# A nanobody against a helical surface of a Kaistia DUF982 protein

A surface that mixes charged and nonpolar side chains poses a double problem: a partner must cover the hydrocarbon while compensating for any charge that it strips of water. The target here, a DUF982 domain-containing protein from Kaistia, presented such a surface on its helices, and the binder was a nanobody. All structures and binding effects described here came from computation rather than measurement.

Target sequence: MAQRPSISPRMLHHFEPVHVWEGIGKHRAISDVERAAEWLLERWPPAFSDTAAHAAARLACLEAWEDSLPAEYARAAFIVAAREAGILVPEEITGRPGRAGRVVPGR

Starting nanobody: DVQLQESGGGLVQAGGSLRLSCAASGSILSFLMVGWWRQAPGKEREFVARILFSRRIRLADSVKGRFTISIDSAENTLALQMNRLKPEDTAVYYCFAADVRNYWGQGTQVTVSS

This is the structural model for those sequences.
Amino acid sequence: MAQRPSISPRMLHHFEPVHVWEGIGKHRAISDVERAAEWLLERWPPAFSDTAAHAAARLACLEAWEDSLPAEYARAAFIVAAREAGILVPEEITGRPGRAGRVVPGR
Amino acid sequence: DVQLQESGGGLVQAGGSLRLSCAASGSILSFLMVGWWRQAPGKEREFVARILFSRRIRLADSVKGRFTISIDSAENTLALQMNRLKPEDTAVYYCFAADVRNYWGQGTQVTVSS
């Protein structure tokens, strides 16, 4: 995505929420590059903090922060790493309305 | 290939101040995170303070109001200003940086006498 001078950093680094387990029965919505990086670096299961998926997510966050990668690509890499680490919350648990077989565009 | 070097540790009386500095061999602004951890004898290394993306600061509850973390981009250094030091702050303090990899300094001893 090309950098535009008038684009606010908050808008540029925001993405559709991804929900991750924080602990037993608790989850958080991650909706921007800063929070994704924070989670990867400070709240990640140690057993999965040296994997290729984890490293790829860190790189994607760095590149998205520097505006050389759209934030949605950092989101995608974060999801892959979170699924590997077993902390990705299924959409049906996040409390978002949904039906079996229903597709929500962009989500 | 990133090297981190701490300085500024030493012996200080309780209630005193110290300023730690960490020099990086690469641009300190290019990391996802830079920060300070500490380790007291017989304890696990614990979080003190960090800056995420050169902007978002977080401090451990035990040091809020006493410690300040900052980046000096002109000197390419990370600093930790430690005020109102307590004996419980006695530890080896480690500079930390992260990009795709994690990097640790060798540590600098801070000793706070009662």
């Amino acid at each position: 995505m090309a950098q535009r001078p008038s684009i606010s950093p908050r808008m540029l680094h925001h993405f559709e929420p991804v929900h991750v387990w924080e602990g037993i029965g608790k989850h958080r919505a991650i909706s921007d590059v800063e929070r994704a990086a924070e989670w990867l670096l400070e709240r990640w299961p140690p057993a999965f903090s040296d994997t290729a998926a984890h490293a790829a997510a860190r790189l994607a966050c760095l590149e998205a922060w520097e505006d050389s990668l759209p934030a949605e690509y950092a989101r995608a890499a974060f999801i892959v790493a979170a699924r590997e680490a077993g902390i990705l919350v299924p959409e049906e648990i996040t409390g978002r309305p949904g039906r079996a077989g229903r597709v929500v565009p962009g989500r | 290939d990133v090297q981190l070097q701490e300085s500024g540790g030493g012996l200080v009386q309780a209630g005193g101040s110290l300023r730690l500095s960490c020099a990086a061999s690469g641009s300190i602004l290019s990391f996802l995170m830079v920060g300070w951890w500490r380790q007291a004898p017989g304890k696990e290394r614990e979080f003190v303070a960090r800056i995420l993306f050169s902007r978002r600061i977080r401090l451990a509850d035990s040091v809020k109001g006493r410690f300040t973390i900052s980046i000096d981009s002109a000197e390419n250094t990370l600093a930790l200003q430690m005020n109102r030091l307590k004996p419980e702050d006695t530890a080896v303090y480690y500079c930390f940086a992260a990009d795709v990899r994690n990097y640790w300094g060798q540590g600098t001893q801070v000793t706070v006498s009662s």

Residues are numbered sequentially along each chain, with no antibody numbering scheme. In the starting model, CDR1 and CDR2 lay against nonpolar side chains and glutamates of the target, while CDR3 hydrogen-bonded to the target's Arg58. Each round compared one nanobody mutation with the reference, the best design up to that point.

Round 1. With Leu32Val in CDR1, affinity was predicted to fall. The leucine had packed against target Leu41, Arg58, Cys61 and Leu62, whereas valine reached only the two leucines. One carbon shorter, it probably left this largely nonpolar patch underfilled.

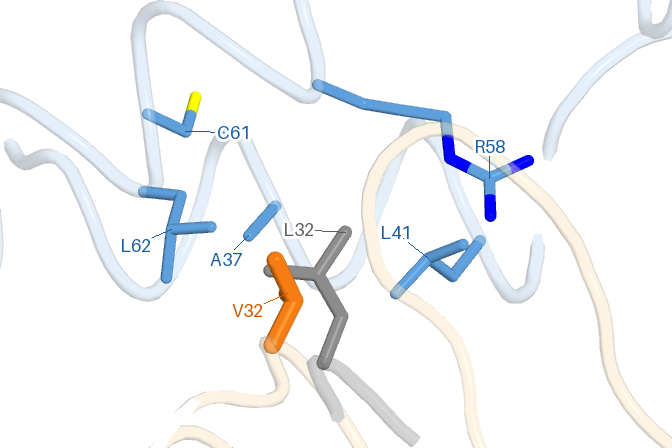
Leu32Val beside target Leu41, Arg58, Cys61 and Leu62, with the old side chain gray, the new one orange and target residues blue. In every panel, a dashed line is a polar contact in that particular model; the description keeps to bonds found in a majority of the models.

Round 2. When Met33Asn was made in CDR1, modelled binding was poorer. Methionine had lain across target Leu41 and Glu42, and asparagine kept only Leu41. A short, polar amide seemed unable to replace the long, flexible chain.

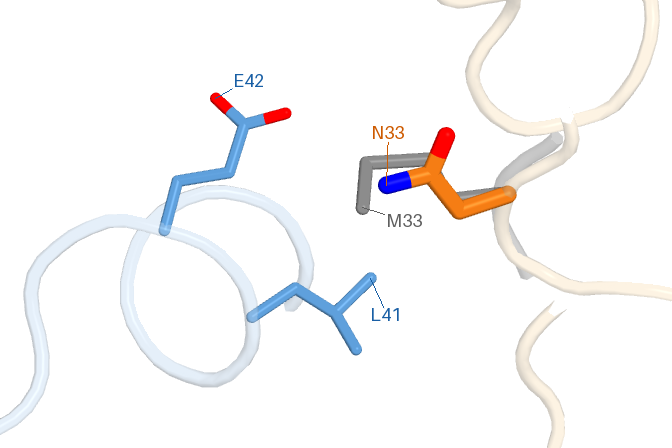
Met33Asn with target Leu41 and Glu42.

Round 3. The interface computed for Asn102Arg, in CDR3, was far worse than that of the reference. Asparagine had hydrogen-bonded to target Arg58, but the mutant could not be placed reliably on the target. Repulsion between two facing guanidinium groups was a plausible cause.

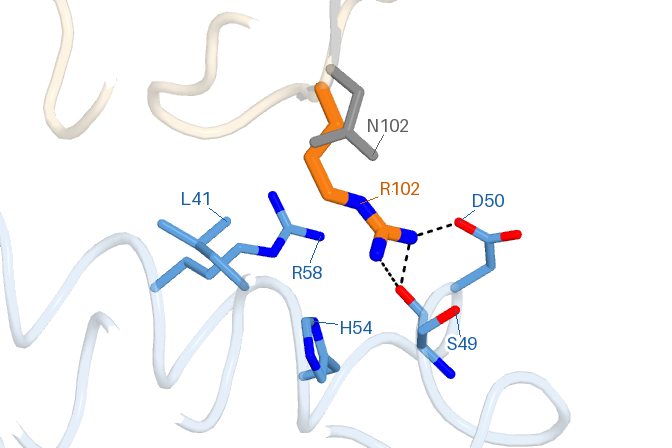
Asn102Arg near target Leu41, Asp50, His54 and Arg58.

Round 4. Relative to the reference, Met33Val made the predicted interaction much weaker. No dependable binding geometry replaced the methionine's packing on target Leu41 and Glu42. Since both valine and asparagine fell short, the position appeared to need reach as well as nonpolar character.

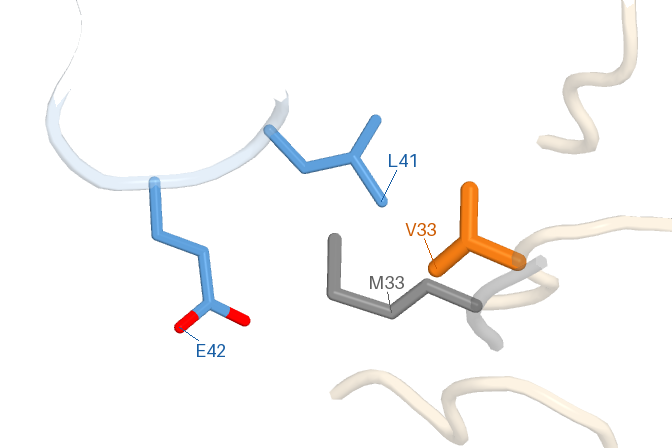
Met33Val with target Leu41 and Glu42.

Round 5. Once the binder carried Leu32Phe, its expected affinity dropped sharply. The model no longer settled on an arrangement for the complex, so the ring's contacts were unknown. With valine apparently too small, phenylalanine was probably too bulky for the space between target Leu41, Arg58, Cys61 and Leu62.

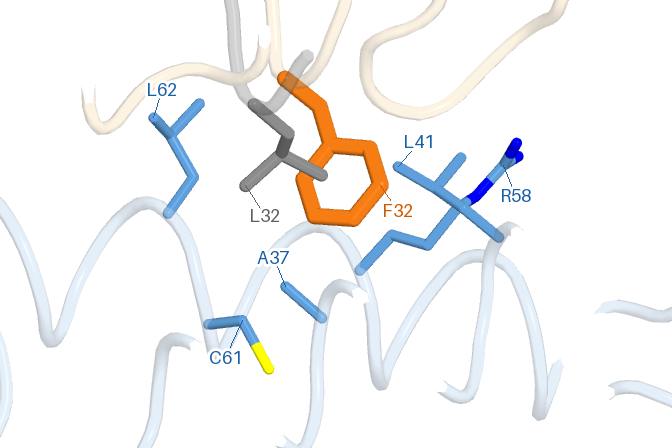
Leu32Phe among target Leu41, Arg58, Cys61 and Leu62.

Round 6. With Arg50Lys in CDR2, binding was predicted to be poorer. Arginine had formed salt bridges with target Glu38 and Glu42 and packed on the latter, while lysine retained only the bridge to Glu42. The nanobody's own Arg58 also lost its bridge to that glutamate. The broad guanidinium group evidently spanned two carboxylates better than a compact ammonium group could.

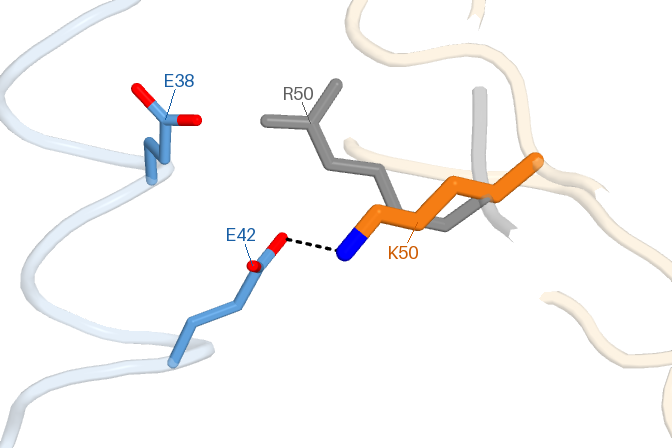
Arg50Lys facing target Glu38 and Glu42.

Round 7. Arg101Tyr, in CDR3, gave a better computed interface and became the new reference. Both residues made the same backbone hydrogen bond to target Arg58, so the contacts did not explain the gain. Removing a positive charge near that arginine may have helped.

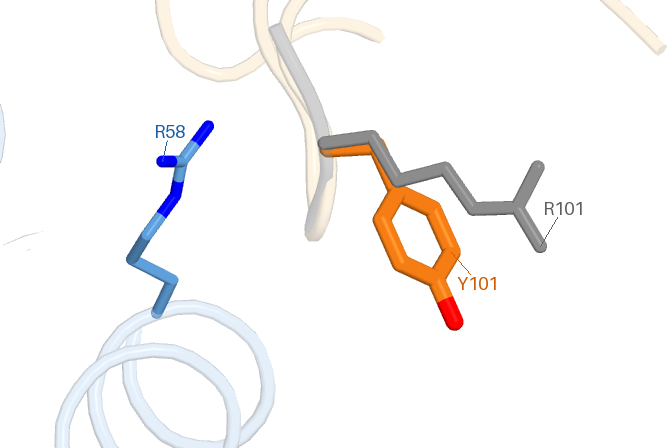
Arg101Tyr beside target Arg58.

Round 8. Against this reference, Phe53Asp in CDR2 greatly weakened the modelled interaction. Phenylalanine had packed on target Val33, Glu34, Ala37 and Trp65, and without it the binder's position became uncertain. Aspartate presumably gave up that nonpolar coverage while bringing a negative charge close to Glu34.

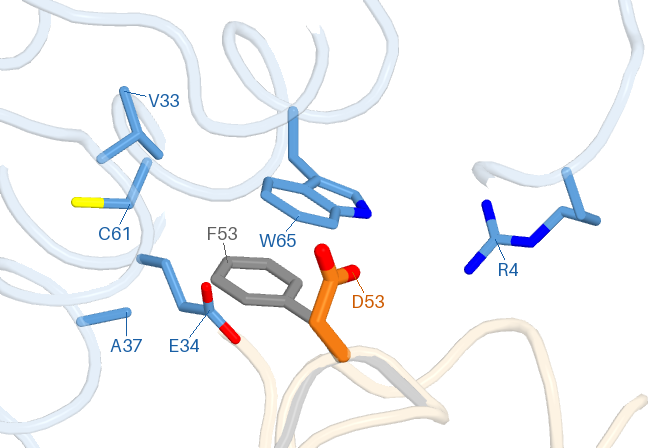
Phe53Asp, laid onto the earlier design's pose, with target Val33, Glu34, Ala37 and Trp65.

Round 9. With Leu32His, predicted affinity fell steeply. The leucine's packing on target Leu41, Arg58, Cys61 and Leu62 gave way to a complex too uncertain to interpret. Histidine, like phenylalanine, has a rigid, flat ring, and it adds polarity. Together, the substitutions suggested a patch suited to leucine's size and aliphatic shape.

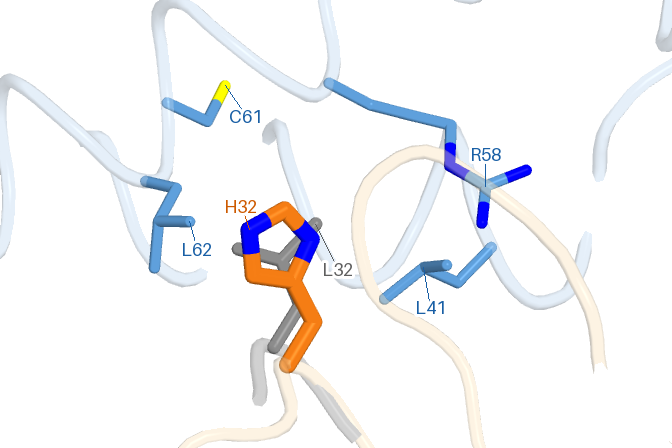
Leu32His among target Leu41, Arg58, Cys61 and Leu62.

Round 10. When Arg55Asn was introduced into CDR2, the expected binding was poorer. In the current reference, this arginine formed a salt bridge with target Glu34 and rested on Trp65. Asparagine, shorter and neutral, made no lasting contact, which probably explained the decline. Nanobody Arg50 also stopped packing on target Glu42, and any relief from nanobody Arg56 no longer lying close to target Arg35 did not compensate.

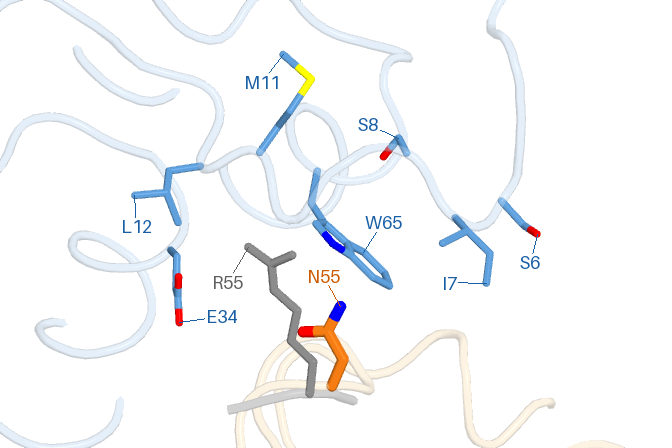
Arg55Asn near target Met11, Glu34 and Trp65.

Round 11. The modelled interface for Leu52Gln, in CDR2, was worse than the reference's. Glutamine preserved the leucine's packing on target Glu38 and added a hydrogen bond to the backbone of Glu34, while nanobody Arg55 gained one to the backbone of target Met11. The contacts alone therefore did not account for the loss. The cost of removing water from the amide may have outweighed the new bonds.

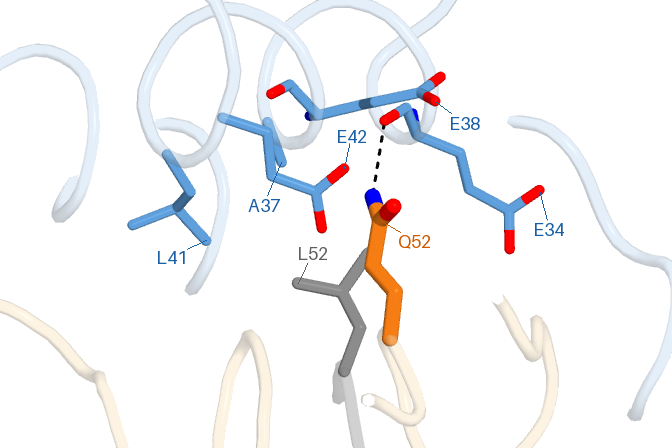
Leu52Gln with target Glu34, Ala37 and Glu38.

Round 12. Ala98Arg, in CDR3, made the computed interaction far weaker. Alanine had only grazed target Leu41 and Arg58, and the mutant yielded no trustworthy model of the complex. Light contact need not mean spare room: a long cation here probably met both crowding and repulsion from the target's arginine.

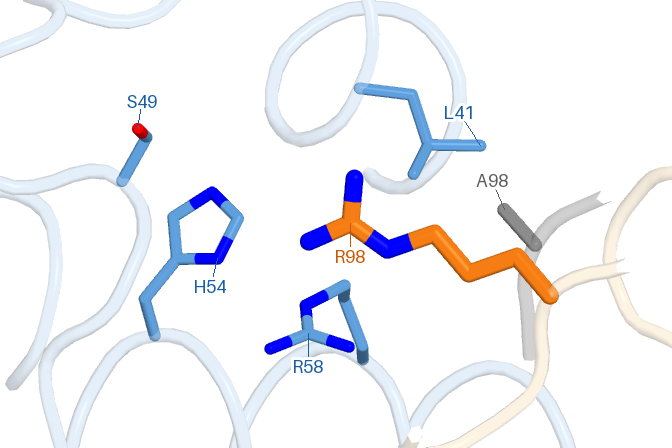
Ala98Arg near target Leu41, His54 and Arg58.

Round 13. In a binder carrying Phe53Trp, affinity was predicted to decline. Tryptophan still touched target Glu34 and Trp65 but lost Val33 and Ala37. Nearby on the nanobody, Leu52 gained packing and Ser54 a hydrogen bond, both with target Glu34, while Arg55 left Trp65. The larger ring apparently could not sit as snugly as phenylalanine.

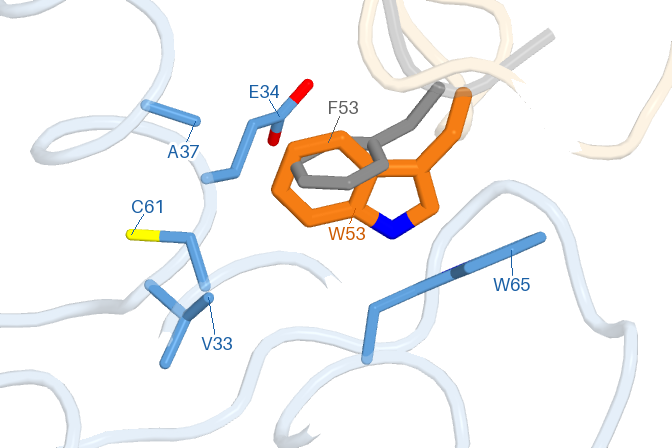
Phe53Trp with target Val33, Glu34, Ala37 and Trp65.

Round 14. With Asn102Asp, modelled binding was better, and the mutation joined Arg101Tyr in the reference. The hydrogen bond to target Arg58 became a salt bridge with almost no change in side-chain shape. This charge pairing was the likeliest source of the gain, and it fitted the opposite result with arginine. CDR2 also adjusted: Leu52 and Ser54 packed on target Glu34, Ser54 hydrogen-bonded to it, and Arg55 lost its packing on target Trp65.

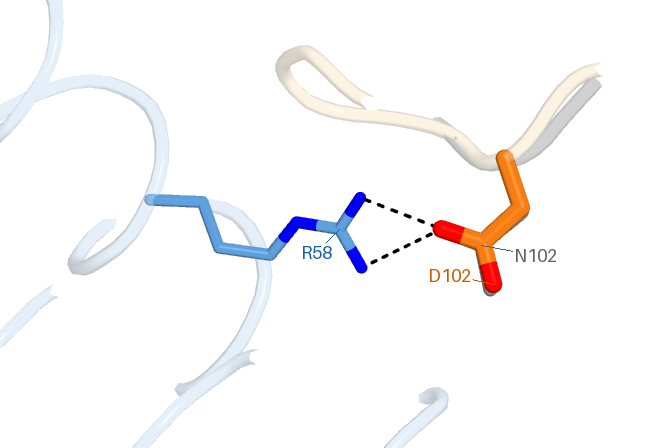
Asn102Asp facing target Arg58.

Round 15. Phe53Tyr gave a worse predicted interface than the reference. Of the phenylalanine's partners on the target, Val33, Glu34, Ala37 and Trp65, tyrosine kept only Trp65. The added hydroxyl may have displaced the ring. As with tryptophan, aromatic character alone did not seem sufficient.

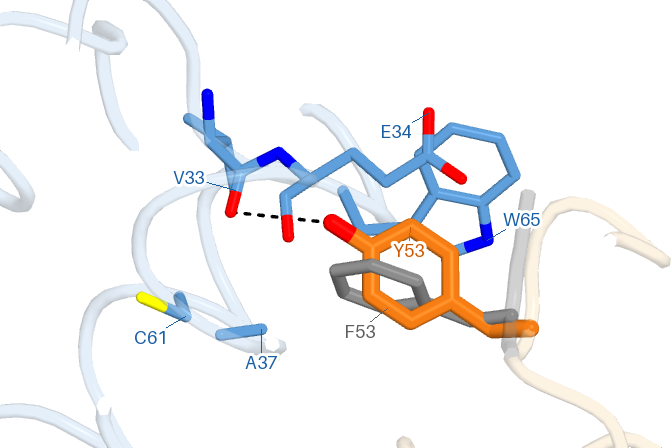
Phe53Tyr with target Val33, Glu34, Ala37 and Trp65.

Round 16. Relative to the reference, Asp102Ser weakened the expected interaction severely. It removed the carboxylate paired with target Arg58, and the binder no longer took up a well-defined position. Serine is neutral and shorter than both aspartate and asparagine, so it probably could neither pair with the charge nor readily restore the earlier hydrogen bond.

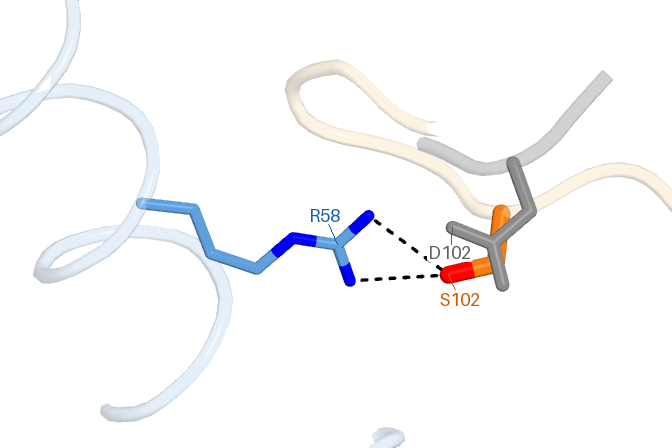
Asp102Ser facing target Arg58.

Round 17. With Asp99Ser in CDR3, predicted affinity rose, and the mutation was retained. The backbone hydrogen bond to target Arg58 persisted, and neighbouring nanobody Ala98 now packed on target Leu41. The aspartate had formed no salt bridge, so exchanging it for a small neutral residue may have spared a desolvation cost and let the loop settle closer.

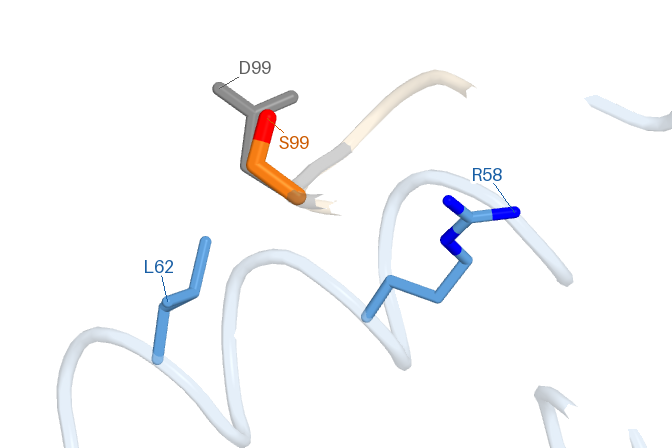
Asp99Ser near target Arg58 and Leu62.

The best design overall was Asp99Ser/Arg101Tyr/Asn102Asp, with all three mutations in CDR3. It was predicted to bind far better than the starting nanobody, and its interface was modelled with confidence.

Final nanobody: DVQLQESGGGLVQAGGSLRLSCAASGSILSFLMVGWWRQAPGKEREFVARILFSRRIRLADSVKGRFTISIDSAENTLALQMNRLKPEDTAVYYCFAASVYDYWGQGTQVTVSS

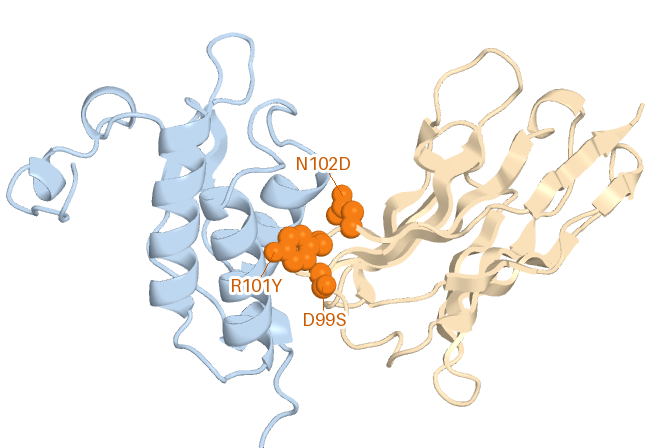
The whole final complex, with the target pale blue, the binder pale orange and side chains that differ from the start as orange spheres.

For the target's nonpolar surface, the predictions favored a close fit: nanobody Leu32 against target Leu41, Cys61 and Leu62, the long Met33 across Leu41 and Glu42, and Phe53 over Val33, Ala37 and Trp65. Smaller, bulkier or more polar replacements fared worse wherever they were tried at these positions, and nanobody Leu52 was preferred to glutamine despite the amide's extra hydrogen bond.

Opposite the target's glutamates, they favored arginine. Nanobody Arg50 bridged both Glu38 and Glu42, supported by nanobody Arg58 at Glu42 and Arg56 at Glu34. Arginine was also preferred to asparagine at binder position 55, although it made no steady contact in the final model.

Around target Arg58, they favored backbone hydrogen bonds from binder residues 99 to 101, a small side chain at 98, neutral serine and tyrosine at 99 and 101, and a carboxylate at 102 placed to form a salt bridge. The features to avoid there were arginines in this stretch of CDR3, an acid with no partner at 99, and a short neutral side chain at 102.